Replacements in a minibinder against a ribonuclease P protein

The target was the ribonuclease P protein component of Gluconacetobacter diazotrophicus: MADRAHRLKKRAEFLKVASRGRKVPSPGLVLQALGRDDSDPARIGFTVTKKVGNAVVRNRTRRRLREAVRVVEREEPLNGVDLVLIGRDGTRGRTFAALVGDLRRTLRKAGVRGAE

The starting design was a 66-residue minibinder with three helices: SIEEEWEELYEMVEQMPDELAQKVFELFIDMNLEMIEEEGDDEEISEEELEKFYKKFYKKLKKLLS

A model of the two together, with the target as the first chain:
């Protein structure tokens, strides 16, 4: 199944989100969000620090974060924003349900979701 | 201005070899997480602290590229 949100493809776009975006930490991830002035699908980048583990562990962590985004997108589409999700030490031991919860909370806190 | 410096960096990173660009991303991400952990889970990061972070990052970046 193809991703609905586009991946951040350009290095500059990734760095712009990571440098200028709103940074919202949680136990299972750090969300960085940079709003756009359009309604196009979100562009999402995933990264994991070397402290999380070796390449196999980091790739699994990236996959889990990507899957959490797919769950959230099925509930409500992500539009008008560029996102970077950072896997941290706590990501490995967190259940998938907890990761999804962390993602929902961080999206609300960043103003990406209806916090009315 | 700081805005012009960031735009210059963005363009420079696009032209870097993949291996060097990866090192720049790793440096930036590591420093980002360090700053967030120092401030705590619920603490907002002040504009002053963000400026301090970017100056520190830029200094390390110059060293990496020189």
């Amino acid at each position: 199944m193809a991703d609905r949100a586009h991946r951040l493809k350009k290095r500059a776009e990734f760095l712009k989100v990571a440098s200028r975006g709103r940074k919202v930490p949680s136990p299972g991830l750090v969300l960085q969000a940079l709003g756009r002035d359009d309604s196009d699908p979100a562009r999402i980048g995933f990264t994991v620090t070397k402290k999380v583990g070796n390449a196999v562990v980091r790739n699994r962590t990236r996959r889990r974060l990507r899957e959490a985004v797919r769950v959230v997108e099925r509930e409500e589409p992500l539009n008008g924003v560029d996102l970077v999700l950072i896997g941290r030490d706590g990501t490995r031991g967190r259940t998938f349900a907890a990761l999804v919860g962390d993602l929902r909370r961080t999206l609300r806190k960043a103003g990406v979701r209806g916090a009315e | 201005s700081i805005e012009e410096e960031w735009e210059e960096l963005y363009e420079m990173v696009e032209q870097m070899p993949d291996e060097l660009a990866q090192k720049v991303f790793e440096l930036f991400i590591d420093m980002n997480l360090e700053m967030i952990e120092e401030e705590g889970d619920d603490e907002e990061i002040s504009e002053e602290e963000l400026e301090k972070f970017y100056k520190k990052f830029y200094k390390k970046l110059k060293k990496l590229l020189s």

The site on the target took in a helical stretch from R11 to R20, strand residues including K23, P25, V30, Q32, T47, V84 and I86, and nearby K10, T49, K50, K51 and R88. Nothing was made or tested; all structures and binding effects were computed. The starting design, which had no reliable pose on the target, served as the first running best.

Candidate 1 carried E3H and E14I in the binder's first helix, where neither glutamate had a known partner. With these replacements, the binder was expected to bind less tightly. Its placement stayed uncertain. Removing acids may have cost attraction to this basic target.

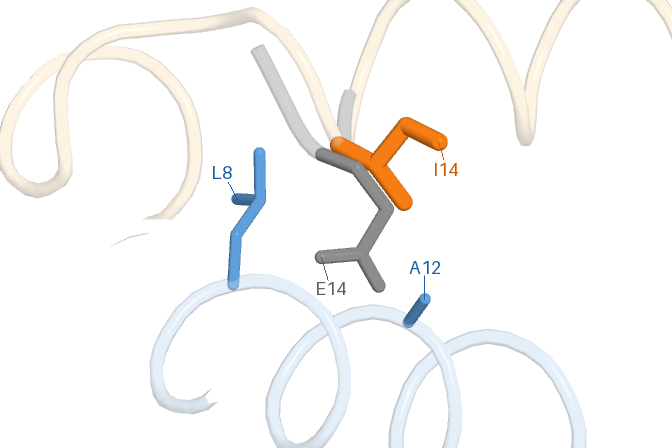
E14I near target L8 and A12, with the old binder overlaid on the new pose, the old side chain gray, the new one orange and target residues blue. Dashes in these pictures mark polar contacts in a single prediction; some don't hold up in repeat predictions, and the text doesn't count them.

Candidate 2 combined E7A in the first helix with A21S in the second, neither at an established contact. The modelled complex held less tightly than that of the running best. No dependable pose emerged to explain why.

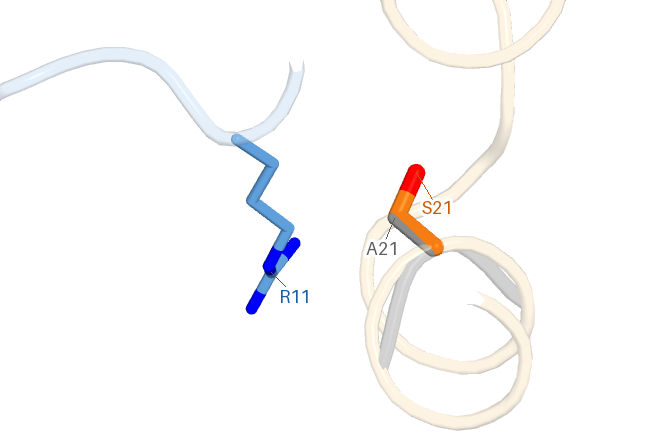
A21S beside target R11.

Candidate 3 made I29Y and N32S in the second helix, enlarging one side chain and shortening another, with the original partners unknown. In the computational screen, the pair was predicted to weaken binding. The binder again found no settled position.

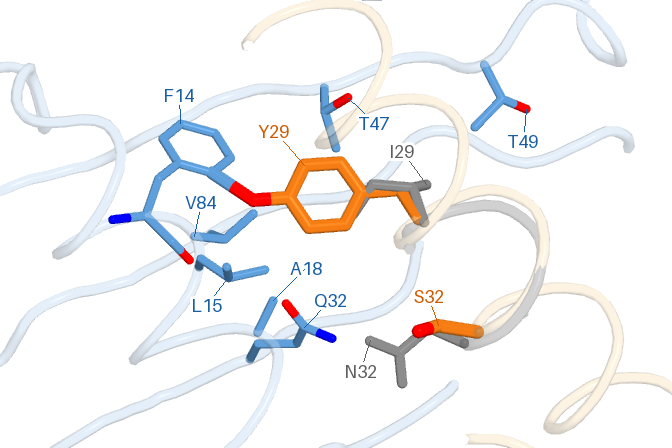
I29Y and N32S with target F14, L15, A18, Q32, T47, T49 and V84.

Candidate 4 paired D18L in the second helix with Y54Q in the third; neither old residue had assignable contacts. On a quick computed pass, they seemed to hurt binding. Without a trustworthy pose, the loss could not be traced to either.

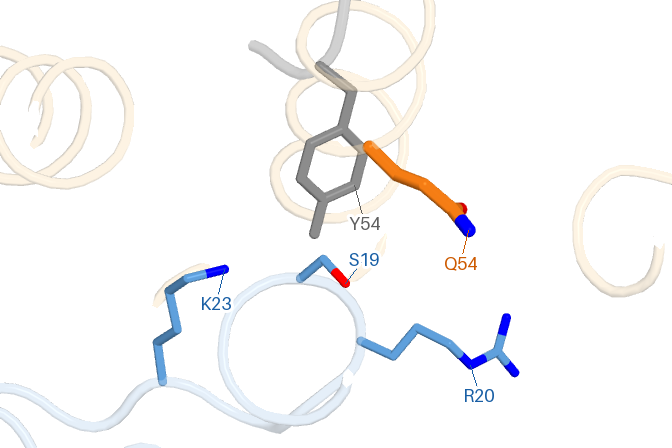
Y54Q near target S19, R20 and K23.

Candidate 5 changed only that aspartate, by D18S. Taken on its own, the replacement appeared to disfavor binding in the model. The pose remained unresolved, though an acid near the start of a helix often stabilizes it, which might have mattered for both serine and leucine here.

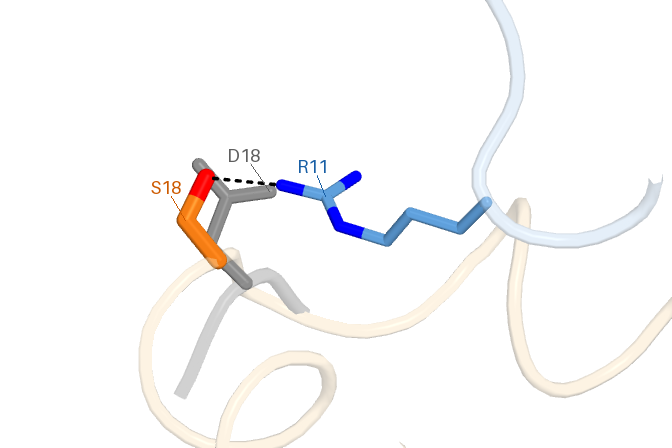
D18S beside target R11.

Candidate 6 put P17D in the loop before the second helix, and D18H, F25Q and M35R within that helix, all at positions without defined contacts. The likely effect, as predicted, was weaker binding. No clear interface formed, and trading two hydrophobic residues for polar ones may have reduced packing.

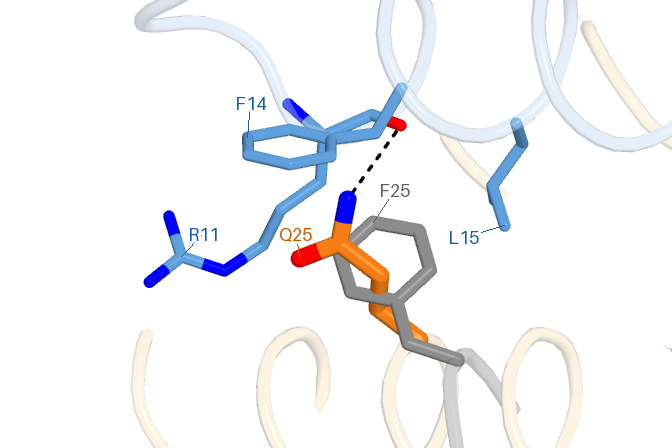
F25Q with target R11, F14 and L15.

Candidate 7 carried W6K in the first helix and K52E and Y54L in the third, again without known partners. With this set, the binder was expected to bind less tightly. Its docking was too uncertain to suggest a cause.

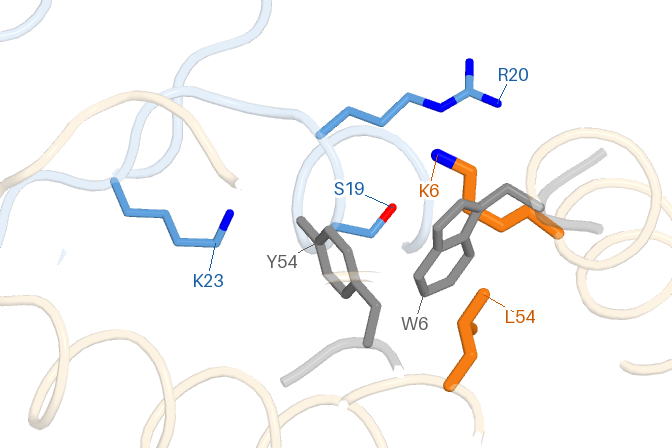
W6K and Y54L near target S19, R20 and K23.

Candidate 8 spread E14D, E26Q and L50K across the three helices, where the old contacts were undetermined. The predicted complex was less tight than that of the running best. There was still no reliable pose; a lysine in place of leucine might have disturbed the binder's own core.

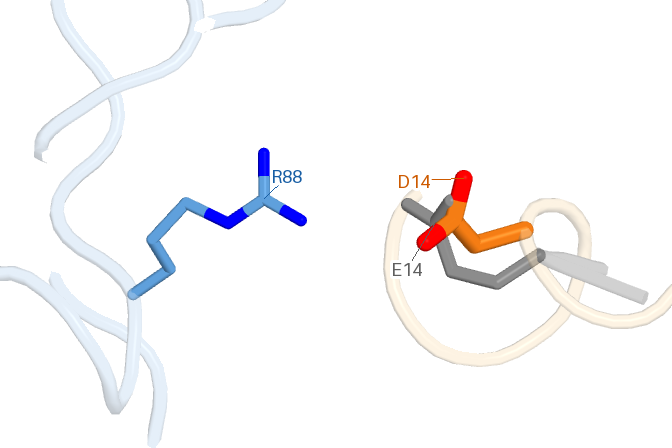
E14D near target R88, with the old binder overlaid on the new pose.

Candidate 9 reduced two first-helix side chains of unknown contact, through W6F and E14A. The screen predicted that they would weaken binding. No firm placement resulted, leaving the reason open.

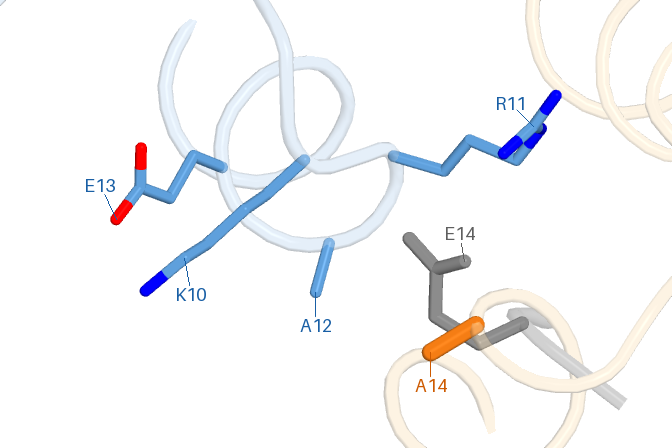
E14A with target K10, R11, A12 and E13.

Candidate 10 combined W6Q and E14D in the first helix with F28Y in the second; none of the old residues had an established partner. A quick computed pass suggested that they helped binding, and this became the running best. A defined pose appeared. Binder Q6 hydrogen-bonded to target R20, D14 grazed target K10 and A12, and Y28 lay against target L15, A18 and S19. Tyrosine plausibly suited that partly greasy, partly polar patch, but no single replacement could be credited, and E14D had also been in a losing set.

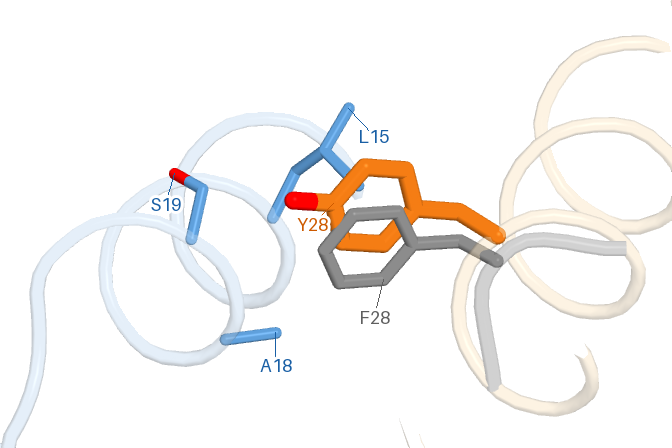
F28Y against target L15, A18 and S19.

Candidate 11 made Q6D, replacing the glutamine that hydrogen-bonded to target R20. Taken alone, it appeared to disfavor binding strongly in the prediction. The defined pose vanished. Although an acid might seem a natural partner for arginine, aspartate was perhaps too short, and it is also less favorable in a helix.

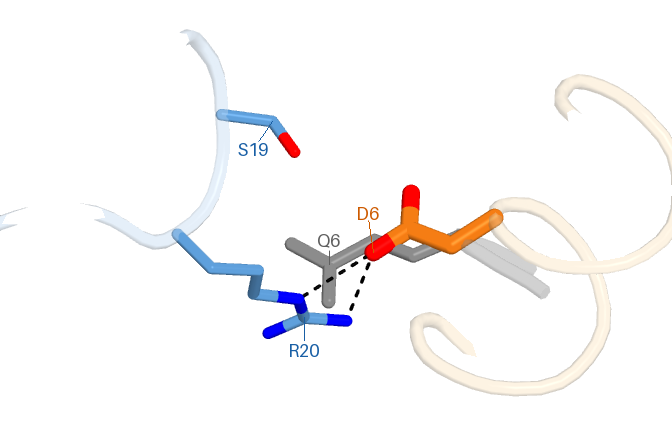
Q6D near target S19 and R20.

Candidate 12 made D42R in the loop after the second helix, where the aspartate had no lasting contact with the target. The likely effect was much stronger predicted binding, and R42 was carried forward. The arginine made no lasting contact either, although binder Q6 now rested on target S19. The contacts did not explain so large a gain; relief of charge crowding in the binder's acidic loop was one possibility.

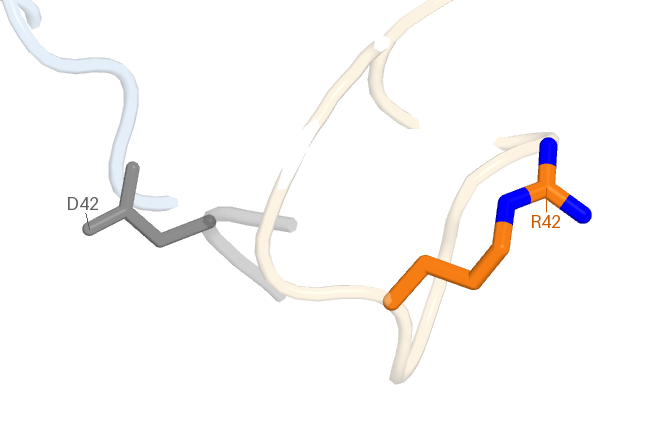
D42R, with the old binder overlaid on the new pose and no target residue close enough to draw.

Candidate 13 carried Q22D, F25Y and N32Q in the second helix and E43G in the following loop. Q22 had packed and hydrogen-bonded against target R11, and F25 had covered target R11, F14 and L15. N32 had hydrogen-bonded to the target's Q32 and A18 backbone, while E43 had no steady partner. With these replacements, the binder was expected to bind more tightly, and all four were kept.

D22 formed a salt bridge with target R11. Y25 retained the ring's packing and added contact with target T47, including a hydrogen bond. Binder Q32 kept the asparagine's bonds, and G43 stayed free of the target. Elsewhere, binder E7, Y10 and V13 gained packing on target R20, S19 and A12, respectively, while Q6 lost its packing on S19, and the salt bridges from binder D18 to target R11 and binder E26 to target K50 disappeared. The new charge pair and hydroxyl bond were plausible contributors, though neither was isolated.

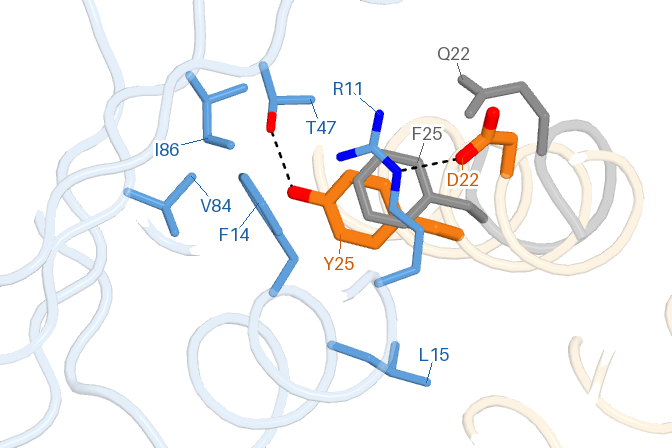
F25Y and Q22D with target R11, F14, L15, T47, V84 and I86.

Candidate 14 made A21E, D22Q and D30Q in the second helix. A21 had packed on target R11, D22 had formed a salt bridge with it, and D30 had hydrogen-bonded to target T49 while touching T49 and K51. The modelled complex held far less tightly than that of the running best. No reliable pose remained. Glutamine had been tolerated at 22 earlier, so crowding at 21 or loss of the acid at 30 seemed likelier causes.

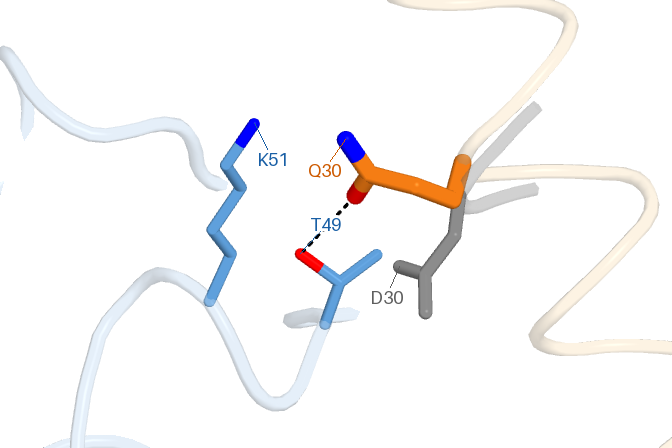
D30Q beside target T49 and K51.

Candidate 15 combined D14W, A21E, Y28D and D30W. D14 had formed a salt bridge with target K10 and touched A12. A21 had rested on target R11, Y28 on L15, A18 and S19, and D30 on T49 and K51, with a hydrogen bond to T49. In the screen, the set was predicted to weaken binding greatly. The pose was lost. Bulky rings replaced acids next to lysines, and an acid replaced a ring on a largely nonpolar patch; these changes, or the recurring A21E, could each have contributed.

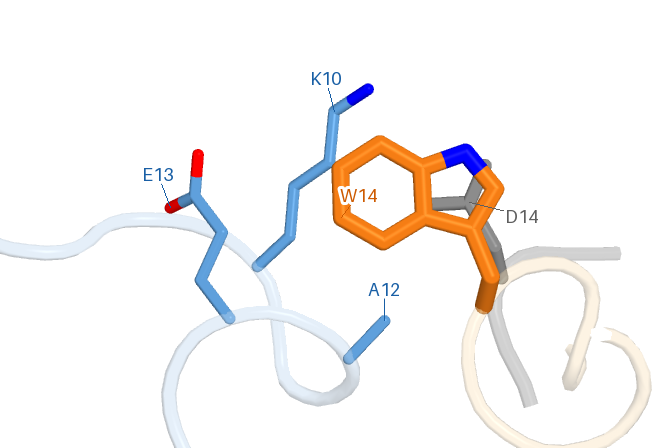
D14W near target K10, A12 and E13, with the variant overlaid on the earlier design's pose.

Candidate 16 made only Y28K, at the ring lying on target L15, A18 and S19. On a quick computed pass, it seemed to hurt binding badly. The lysine still touched target L15 and S19 and hydrogen-bonded to S19, but lost A18, and binder E3, Q6 and E7 all lost their contacts with target R20. A flexible cation probably covered this patch poorly and may have been repelled by the nearby arginine.

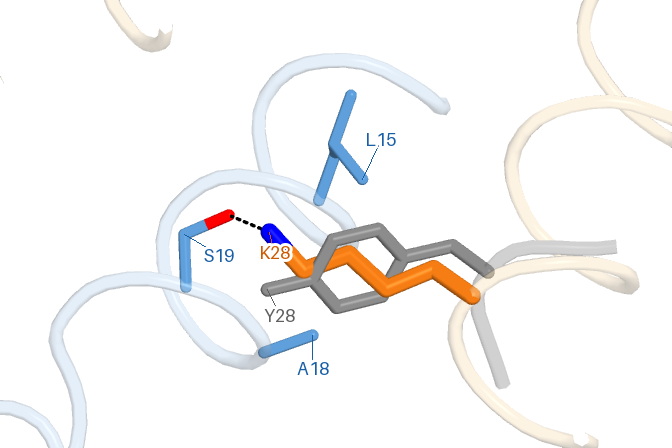
Y28K against target L15, A18 and S19.

Candidate 17 paired Y10I in the first helix with D41N in the loop after the second. Y10 had spanned target L15, K16, S19 and R20, hydrogen-bonding to S19, while D41 had only brushed target P25 and K109. Taken together, they appeared to favor binding in the model, and the candidate became the running best.

I10 packed on just target L15 and K16, and N41 hydrogen-bonded to target R88. Binder Q6 traded its bond to target R20 for packing on S19 and a bond to the S19 backbone. Binder Q32 gained packing on target K23, while binder E7 and I36 lost theirs on target R20 and V30. The smaller isoleucine may have let Q6 settle against S19, but the new loop bond could equally have mattered.

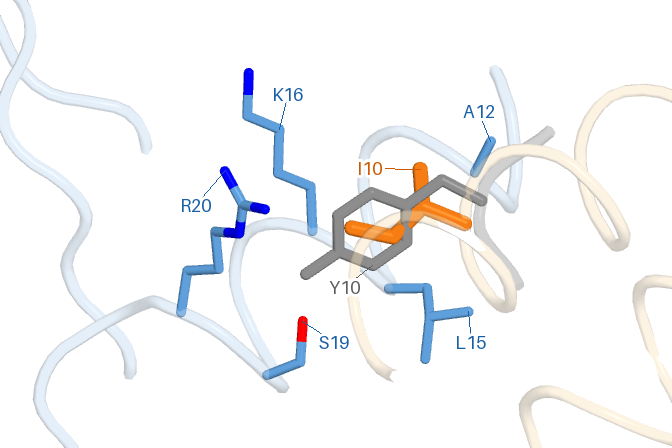
Y10I with target A12, L15, K16, S19 and R20.

Candidate 18 made E3G in the first helix and Y25L and L33V in the second. E3 had grazed target R20, Y25 had packed on target R11, F14, L15 and T47 with a hydrogen bond to T47, and L33 had covered target V30 and I86. The likely effect, by prediction, was weaker binding.

G3 had no steady contact, L25 no longer reached target T47, and V33 kept I86 but exchanged V30 for T49. Binder E26 and I29 lost their packing on target T49, and the bond to the K50 backbone passed from binder E26 to D30. Binder D18 regained its salt bridge to target R11. The shorter side chains probably fitted the target's strands less well.

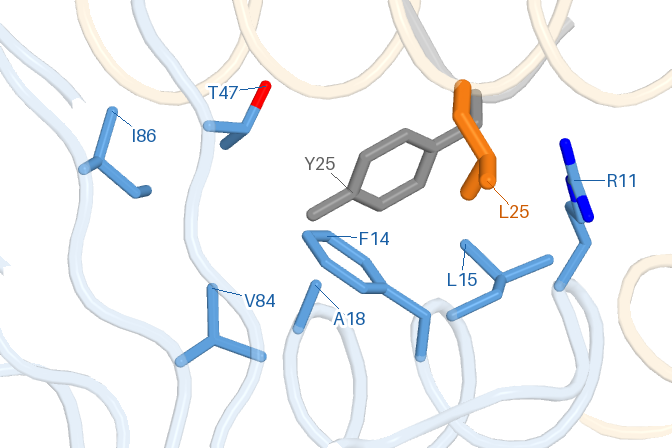
Y25L with target R11, F14, L15, A18, T47, V84 and I86.

Candidate 19 carried E7L, A21G and E26L. E7 had formed a salt bridge with target R20, A21 had packed on target R11, and E26 had lain against target T49 and K50, hydrogen-bonding to the K50 backbone. With these replacements, the binder was expected to bind far less tightly. L7 only skimmed target R20, G21 scarcely met R11, and L26 brushed T47 and T49. Leucine could not supply either polar bond, and glycine may have loosened the helix as well as removing packing.

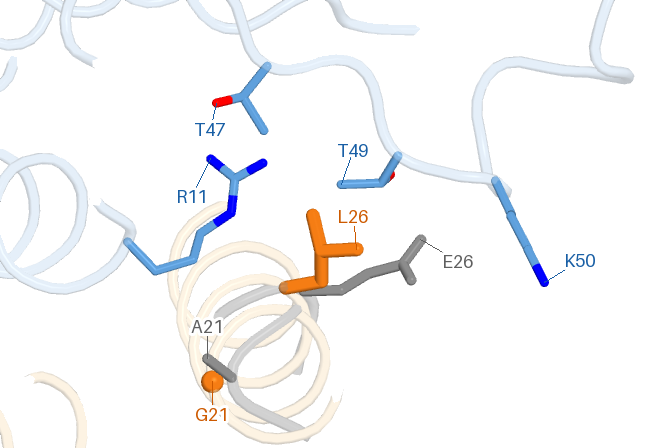
E26L and A21G with target R11, T47, T49 and K50.

The overall best was candidate 17, which had a confidently modelled interface and was predicted to bind far better than the start. It carried W6Q, Y10I, E14D, Q22D, F25Y, F28Y, N32Q, D41N, D42R and E43G: SIEEEQEELIEMVDQMPDELADKVYELYIDMQLEMIEEEGNRGEISEEELEKFYKKFYKKLKKLLS

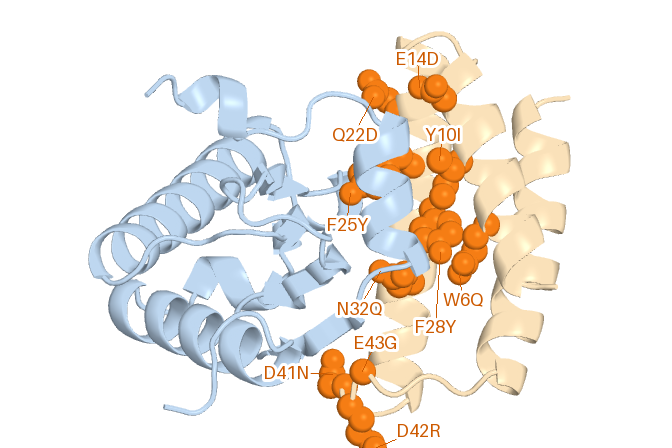
The final complex, with the target pale blue, the binder pale orange and side chains that differ from the start as orange spheres.

The predictions favored a hydrophobic center ringed by polar and acidic residues. Binder L9, I10, V13, Y25 and Y28 gathered around target L15, with tyrosine at 25 also bonding to T47 and tyrosine at 28 covering A18 and S19. Binder I29, L33 and I36 laid aliphatic side chains on the target's strands, and a small alanine at 21 fitted against target R11. At the rim, the favored design set acids at 7, 22 and 37 against target R20, R11 and R88, and at 26 and 30 by target T49, K50 and K51. Amides at 6, 32 and 41 supplied hydrogen bonds, and arginine was preferred to aspartate at 42 despite making no steady contact.

The clearest things to avoid, each predicted from a single replacement, were aspartate at 6 and lysine at 28. Combined replacements also argued, less directly, against glutamate or glycine at 21, smaller side chains at 25 and 33, and removal of the acids at 7, 26 and 30.